# Side-chain swaps in a minibinder against a putative TPR-repeat-containing protein

The target was a putative TPR-repeat-containing protein from Prevotellaceae, possibly just one domain of it.

Target sequence: MKRNEERIAQLETELSVSNEKLTEIRKSLMRNEAEMLAKQNEHMLFKEKHRELLIADLADTDVYKLYYTPNAVPSSADYHRLVEALNKAYNNFTKRLKEFYPDINDNEVWICCMVKAGLSSKEICNISPYSYSSLGMAKSRLYFKMFQKKGGAKDLDHFIKEL

Starting binder sequence: MEKLLRLLDELHAESTDRREKMAFFMIWLAVYGANPPTVEVEYIDKETDKYVYIEVDVDKDYTKEEMLQIVREALQ

Predicted structure:
């Protein structure tokens, strides 16, 4: 009986020490996770700020101002300038788009460029012959051609913004 | 094909009608980088709600008058 009581006390001490060690490890892991998340958030904010500065520089160009002007009608020169501006801002965007889907035509490239430039569906409709419904159908059709699965206009927008 | 693209740019620049300018630009987009013998342009004109259909032979030597007539007939 006395030896069993001494063994129980020893085990209780060892359990208490192990629990303290587990608590210390848990605190260290939580701190490391919080630091990792904070660094990830800083990196994401830096990327967003840098992208905003690039877009602001592009928005000062005459080509971007045209696309935000109601009832403007683009020329071929306006299309070329938009393509060039987006390729500078987004790491050869239209070249990467054509590598992903080589059969893309220039109407479809134009839609993708306007989406990448940040134009809303309303803004795209203002400077193109598309209505809300015909633009949505064009985006959905392009998404299906690219991915061979059913998707909506928002799925194309999401893909283009991530590309 | 380069001659047709230049003609479309000239007609676009000379036009004072937004519907004509849009048609010339939409044809230009369809022709640009294309390799087929013909291109088709179709859309709904937002100002009139009319269906616009234009078919263009990429290798044909159009005059300004011919291309204007094609576009104006399609926009009626």
């Amino acid at each position: 009986m006395k030896r069993n009581e001494e063994r129980i006390a020893q085990l209780e001490t060892e359990l208490s020490v192990s629990n303290e060690k587990l608590t210390e490890i848990r605190k260290s892991l939580m701190r490391n996770e919080a630091e990792m998340l904070a660094k990830q958030n800083e990196h994401m904010l830096f990327k967003e700020k840098h992208r905003e500065l690039l877009i602001a520089d592009l928005a000062d160009t005459d080509v971007y101002k045209l696309y935000y002007t109601p009832n403007a009608v683009p020329s071929s020169a306006d299309y070329h300038r938009l393509v060039e501006a987006l390729n500078k801002a987004y790491n050869n965007f239209t070249k990467r788009l054509k590598e992903f889907y080589p059969d893309i035509n220039d109407n479809e490239v134009w839609i993708c460029c306007m989406v990448k430039a940040g134009l809303s569906s309303k803004e795209i409709c203002n400077i193109s012959p598309y209505s809300y419904s015909s633009l949505g159908m064009a985006k959905s059709r392009l998404y299906f051609k690219m991915f061979q699965k059913k998707g909506g206009a928002k799925d194309l927008d999401h893909f283009i913004k991530e590309l | 094909m380069e001659k047709l693209l230049r003609l479309l740019d000239e007609l676009h620049a000379e036009s004072t009608d937004r519907r004509e300018k849009m048609a010339f630009f939409m044809i230009w987009l369809a022709v640009y980088g294309a390799n087929p013998p013909t291109v088709e342009v179709e859309y709904i004109d937002k100002e009139t709600d009319k269906y616009v259909y234009i078919e263009v032979d990429v290798d044909k030597d159009y005059t300004k008058e011919e291309m204007l007539q094609i576009v104006r007939e399609a926009l009626q």

All structures and outcomes below are a structural model's predictions, plausible but never checked by experiment.

## Round 1: D9S + R18A + F25L

The calculation strongly disfavored D9S + R18A + F25L relative to the starting sequence. In the starting complex, binder D9 hydrogen-bonded to target S76, binder R18 lay against target N71 and V73, and binder F25 sat among target P74, S75, S76, Y79 and W110. The variant could not be placed on the target with any confidence. All three side chains had become smaller, so the interface probably lost too much at once, but no one swap could be blamed.

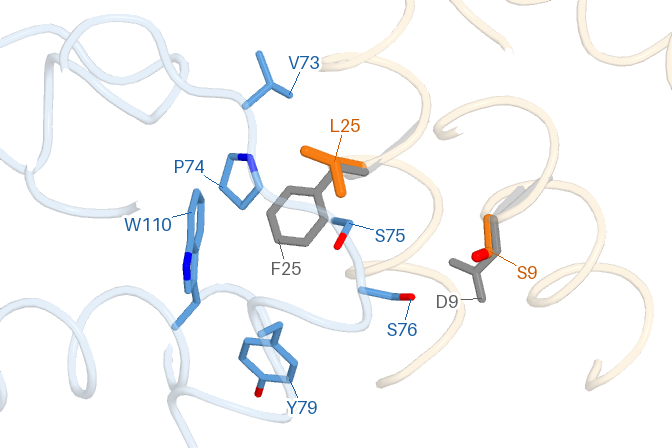
F25L and D9S laid onto the earlier pose near target P74, S76, Y79 and W110, with old side chains in gray, new ones in orange and target residues in blue. Here and below, any dashes link polar atoms that lie close in one sampled model; only those that persist from model to model count as bonds in the text.

## Round 2: Y32D

Y32D was more likely to bind, by the model. The binder's loop tyrosine had rested against target Y79, H80 and D106, whereas the aspartate touched only D106 and brought two negative charges close together. Those contacts did not explain the gain, though they suggested that the ring was dispensable here. This variant became the parent sequence.

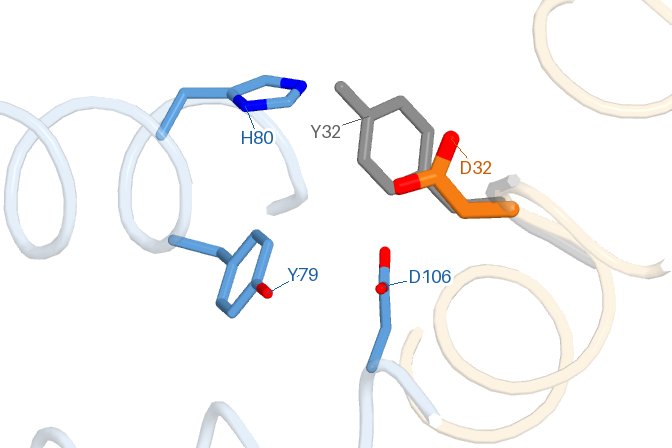
Y32D beside target Y79, H80 and D106.

## Round 3: F25H

F25H was disfavored by the calculation, and the parent sequence stayed. The histidine, in the binder's second helix, kept contact with target P74 and W110 and hydrogen-bonded to the P74 backbone, but it no longer reached target S75, S76 or Y79. In this background, the new bond apparently did not make up for a smaller, more polar ring.

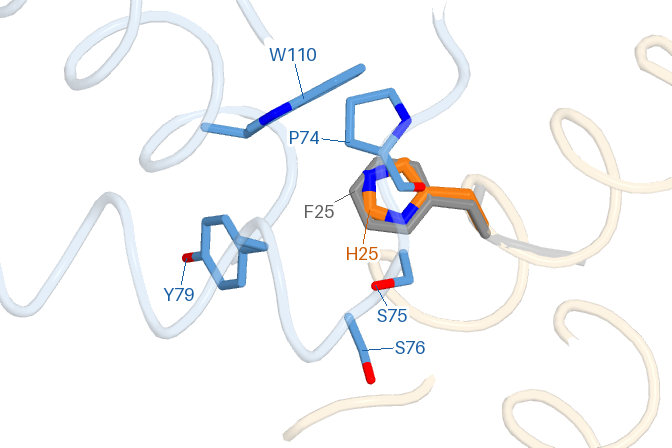
F25H among target P74, S75, S76, Y79 and W110.

## Round 4: M1K + M22Y + F25H

The model judged M1K + M22Y + F25H less likely to bind than the parent sequence. Binder position 1 stayed clear of the target either way. Binder Y22 kept the methionine's contacts with target V73, S128 and P129, added I127, and hydrogen-bonded to the backbone of target A72. Binder H25, however, touched only target W110.

Elsewhere, binder M26 reached target Y130, and binder K46 gained a backbone-to-backbone hydrogen bond with target P129 and a contact with S131. Given round 3, the histidine was a plausible source of the loss, but it was not isolated here. None of the swaps was kept.

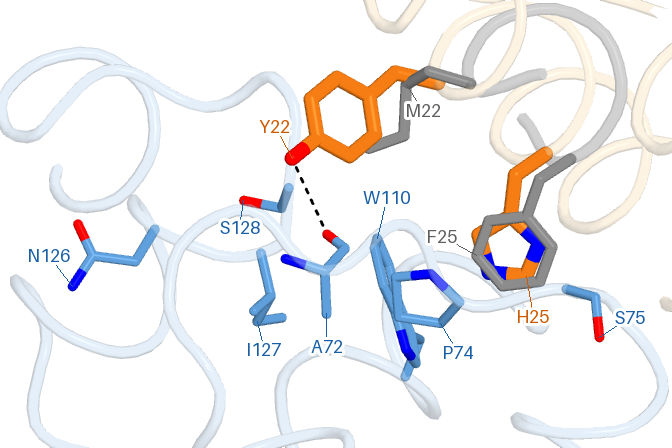
M22Y and F25H with target A72, P74, W110, I127 and S128.

## Round 5: M22Y + D32Y + Y43L

M22Y + D32Y + Y43L was favored by the calculation. Binder Y22 again covered target V73, I127, S128 and P129, and now hydrogen-bonded to the backbone at target A72, N126 and S128, something a methionine side chain is poorly equipped to do. Restoring binder Y32 removed the like-charge pairing with target D106 and recovered contact with H80. In the binder's first strand, Y43 had leaned on target P129, while the leucine made no lasting contact.

Binder E42 also formed a salt bridge with target R141, and binder M26 reached target W110 and Y130, although binder F25 lost target P74. This round alone could not divide the credit. The new parent sequence was the starting sequence with M22Y + Y43L.

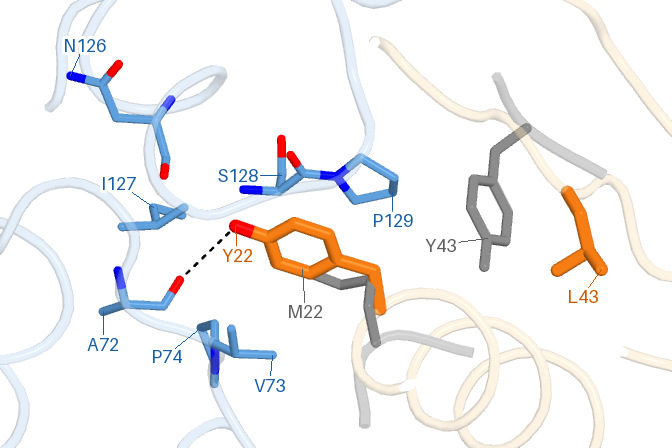
M22Y and Y43L near target A72, V73 and N126 through P129.

## Round 6: E42D + Y51D

With E42D + Y51D, the binder was less likely to bind, by the model, and both swaps were dropped. Binder E42 had paired with target R141, and binder Y51, in the second strand, had lain against target S134 and M137. Neither aspartate held on to the target. The shorter acid probably could not reach the arginine, and a carboxylate is a poor partner for methionine, so either swap may have contributed.

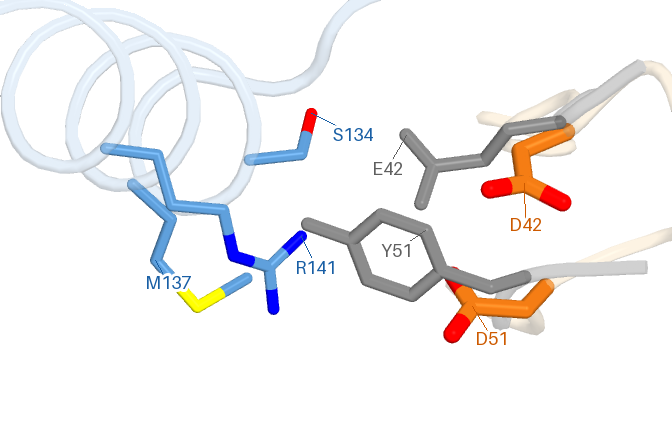
Y51D and E42D opposite target S134, M137 and R141.

## Round 7: K46R

K46R left the predicted likelihood of binding about where it was. The binder's loop lysine hydrogen-bonded to the backbone of target C125 and S128, shared a backbone-to-backbone bond with P129, and lay along P129, Y130 and S131. Arginine preserved all of this and added a hydrogen bond to target N71, without evident benefit. Either long, basic side chain seemed to serve, and the parent sequence kept lysine.

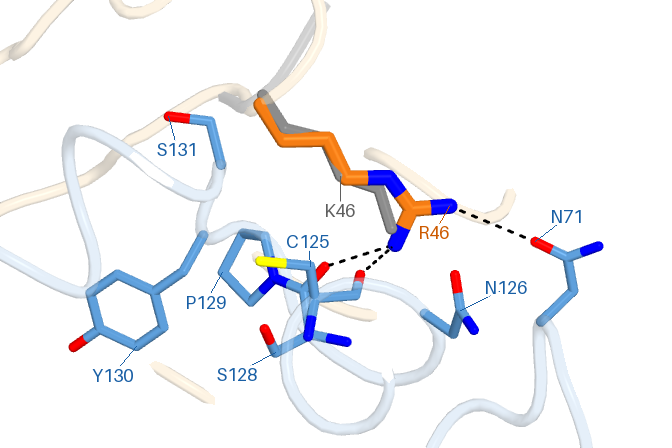
K46R with target N71, C125 and S128 through S131.

## Round 8: D9R + W28N

D9R + W28N was far less likely to bind, by the model, and was discarded. No reliable docked arrangement emerged. The swaps replaced the binder acid that had hydrogen-bonded to target S76 with a long cation, and removed the binder indole that had covered target S76, Y79 and H80. Both acted on the same target helix, so that patch probably mattered, though their separate costs were unknown.

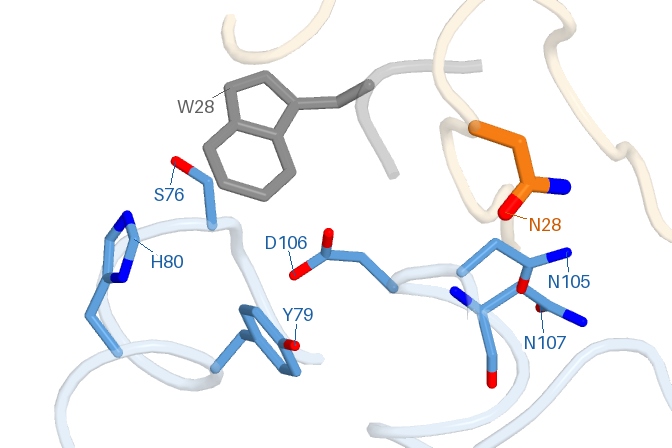
W28N laid onto the earlier pose beside target S76, Y79 and H80.

## Round 9: Y32M

The calculation neither favored nor disfavored Y32M. The methionine only grazed target H80 and D106, where the tyrosine had made fuller contact, and binder M26 lost target Y130. As in round 2, the ring at binder position 32 appeared to be optional. The parent sequence was unchanged.

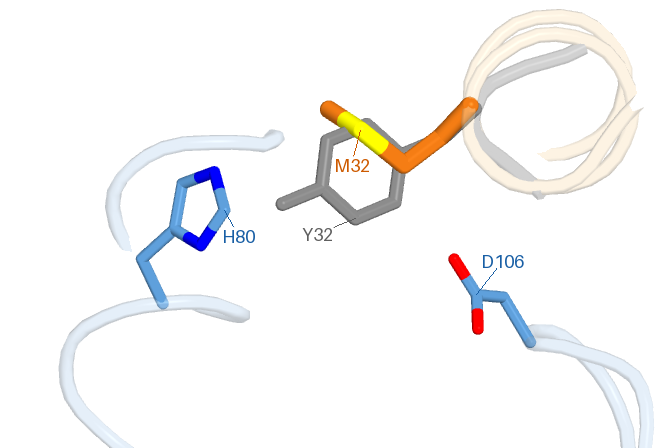
Y32M next to target H80 and D106.

## Round 10: Y22F + D45L + D49V

Y22F + D45L + D49V came out disfavored and was not carried forward. Binder F22 kept the ring's contacts with target V73, I127, S128 and P129 but, lacking a hydroxyl, lost the hydrogen bonds to the target backbone. Binder D45 had only brushed target P129, and binder D49 had hydrogen-bonded to target S131; neither nonpolar replacement engaged the target.

Binder R18 gained a bond to the backbone of target N126, while binder K46 lost its backbone bond with target P129 and binder M26 lost target Y130. A weaker hold on the target's loop around P129 may have been the cause, but it could not be assigned to one swap.

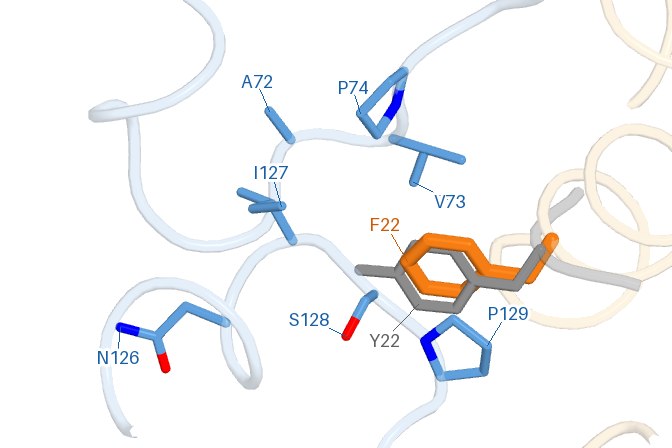
Y22F with target A72, V73 and N126 through P129.

## Round 11: R18D + M26Y

The calculation came down heavily against R18D + M26Y, and the parent sequence stood. The variant had no trustworthy placement on the target. Binder R18 had lain along target N71 and V73, and binder M26 had fitted among target W110, P129 and Y130. A rigid tyrosine may have crowded a space that suited flexible methionine, or the short acid may have failed to replace arginine's long side chain.

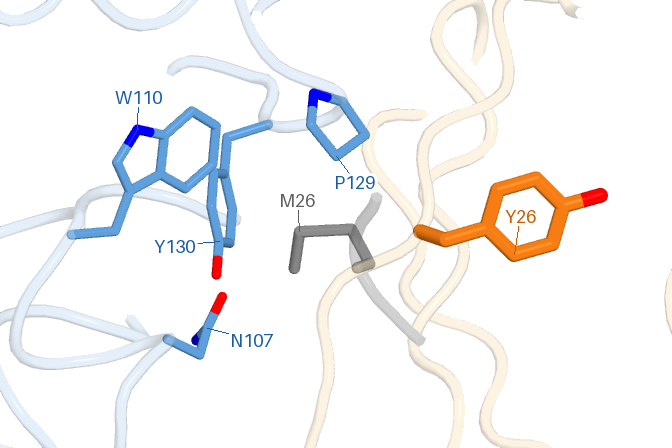
M26Y laid onto the earlier pose among target N107, W110, P129 and Y130.

## Round 12: Y22M

Y22M was about as likely to bind as the parent sequence, by the model, and was not adopted. The methionine kept target V73, S128 and P129 but gave up I127 and the backbone hydrogen bonds. Meanwhile binder R18 bonded to the backbone of target N126, binder F25 regained target P74, and binder M26 lost target Y130.

The tyrosine's hydrogen bonds thus seemed expendable, perhaps because its neighbors compensated. This variant also differed from the starting sequence only by Y43L, which pointed to that swap as a main source of the gain in round 5. The contacts did not show why, since the leucine itself stayed off the target.

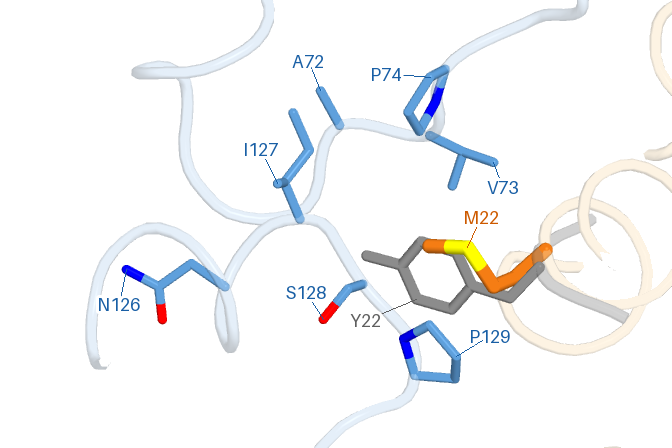
Y22M with target A72, V73 and N126 through P129.

## Round 13: F25H + G33N

F25H + G33N made the binder more likely to bind, by the model. Binder H25 touched only target W110, giving up the phenylalanine's contacts with S75, S76 and Y79. In the loop after the binder's second helix, G33 had scarcely met target D106, and the asparagine now hydrogen-bonded to it, as suits an amide facing a carboxylate. The backbone of binder M26 gained a bond to target N107, while binder Y22 lost its bond to target S128.

Since F25H had been disfavored in round 3, G33N was the more tempting explanation. However, it was never tried alone, and the background had changed. Both swaps entered the parent sequence.

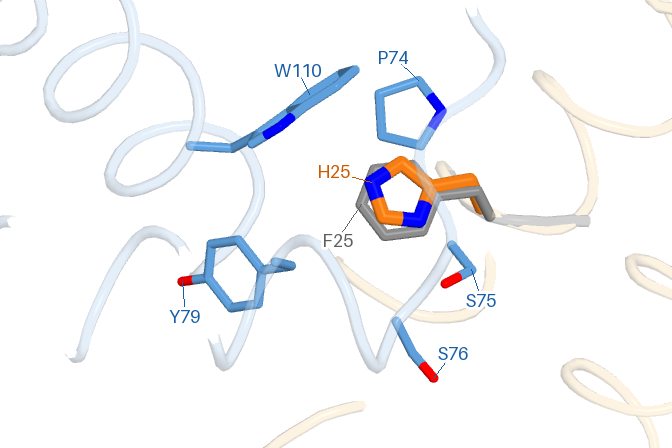
F25H beside target P74, S75, S76, Y79 and W110.

## Round 14: Y22D

The calculation disfavored Y22D, so the tyrosine stayed. The aspartate touched only target P129, losing V73, I127 and S128 along with the backbone bonds to A72 and N126. Binder R18 took over bonding to those two target residues and left N71, but this did not rescue the variant. Since methionine had been tolerated, binder position 22 probably needed a bulky, largely nonpolar side chain more than it needed hydrogen bonds.

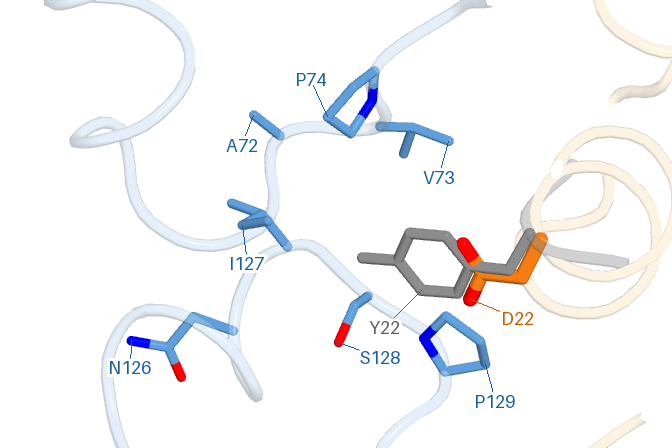
Y22D with target A72, V73 and N126 through P129.

## Round 15: M26S + L29A

M26S + L29A was strongly disfavored and went no further. The model found no convincing way to dock it. Binder M26 had contacted target W110, P129 and Y130, and binder L29, one helical turn along, had nestled among target Y79, D106, N107 and W110. Shortening both probably emptied the hydrophobic center of the interface around the target's tryptophan, although neither swap was tested singly.

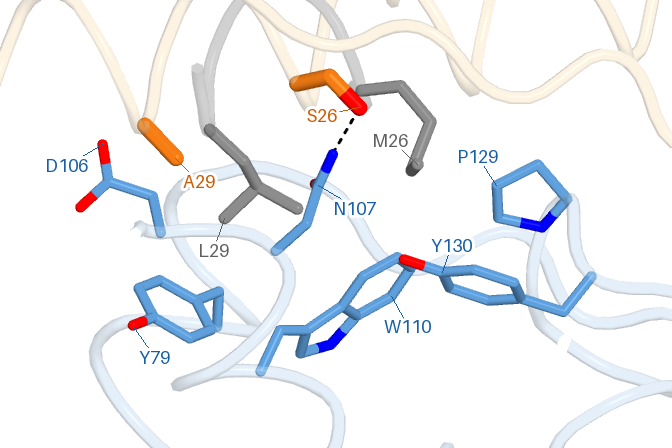
M26S and L29A laid onto the earlier pose near target Y79, N107, W110, P129 and Y130.

## Round 16: Y51F

Y51F made no appreciable difference to the calculation. In this parent sequence, binder Y51 only skimmed target S134 and M137. Phenylalanine settled against them more fully, and binder I44 picked up target P129. The hydroxyl appeared unnecessary, but the closer fit brought no predicted advantage, and tyrosine was retained.

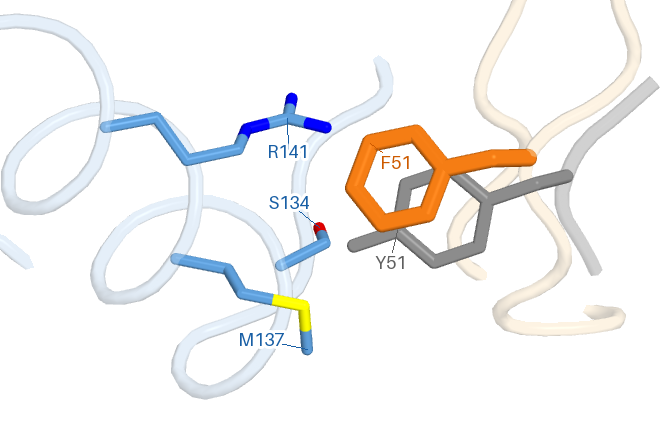
Y51F near target S134, M137 and R141.

## Round 17: D45E + K46G + Y51A

By the model, D45E + K46G + Y51A was less likely to bind, and the parent sequence remained. Binder E45 brushed target P129 much as the aspartate had. Binder G46 kept the backbone-to-backbone bond with P129 but lost the bonds to target C125 and S128 and the contacts along P129, Y130 and S131. Binder A51 fell short of the target, and binder N33 lost its bond to target D106. Removing the lysine side chain was the most visible loss, though not an isolated one.

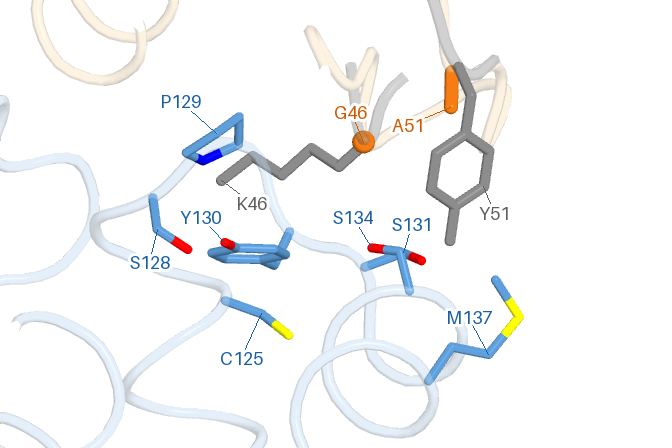
K46G and Y51A with target C125, S128 through S131, S134 and M137.

## Round 18: R18S + K46A

R18S + K46A was much less likely to bind, by the model, and was set aside. Binder S18 lost target N71 and hardly reached V73. Binder A46 kept only a contact with target P129, with none of the lysine's hydrogen bonds. Binder Y22 also lost its bonds to target A72 and N126, and a new contact between binder Y51 and target R141 did not compensate. Together, the two long basic side chains probably helped hold the binder against these target loops.

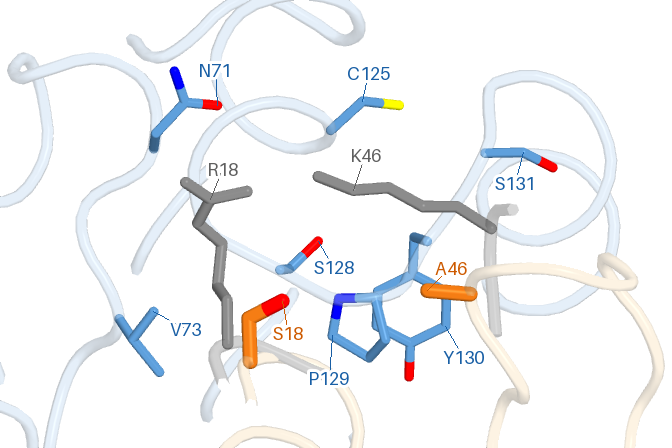
K46A and R18S with target N71, V73, C125 and S128 through S131.

## The resulting design

The best design was the parent sequence from round 13, which carried M22Y + F25H + G33N + Y43L. The calculation favored it strongly over the starting sequence and modelled its interface with confidence.

Final binder sequence: MEKLLRLLDELHAESTDRREKYAFHMIWLAVYNANPPTVEVELIDKETDKYVYIEVDVDKDYTKEEMLQIVREALQ

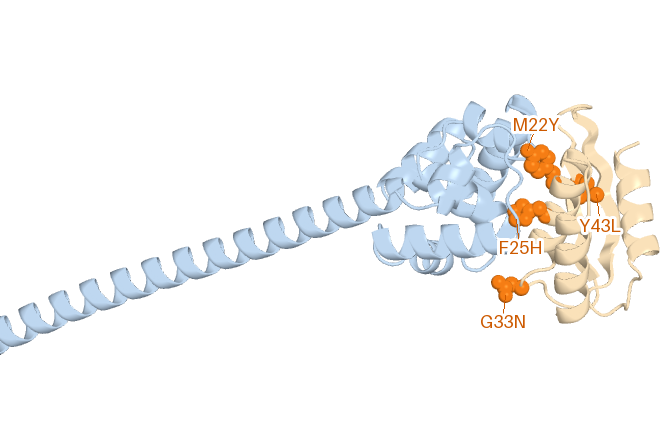
The whole final complex, with the target in pale blue, the binder in pale orange and the side chains that differ from the start as orange spheres.

## What the predictions favored against this target

The predictions favored a binder helix with substantial hydrophobic side chains facing target Y79, W110 and P129, supplied here by binder M26, W28 and L29. Binder position 22 did about equally well with tyrosine or methionine against target V73 and P129, and worse with aspartate. At binder position 25, histidine was favored only alongside G33N, so it was not a general improvement on phenylalanine.

Around that center, the favored designs kept binder D9 bonded to target S76, binder R18 along target N71 and V73, and a long basic residue at binder position 46 reaching the backbone of target C125 and S128. The best design also paired binder N33 with target D106, binder E42 with target R141 and binder D49 with target S131, though none of these was tested alone. Leucine was preferred to tyrosine at binder position 43 for reasons the contacts did not reveal. Binder position 32 was permissive, and position 51 accepted either tyrosine or phenylalanine.

The changes to avoid, by the model, were combinations that stripped the hydrophobic center or replaced binder D9 or R18, as well as those that shortened K46. These warnings applied to groups of swaps more firmly than to any single residue. Extra contacts alone, as with K46R and Y51F, did not make predicted binding more likely.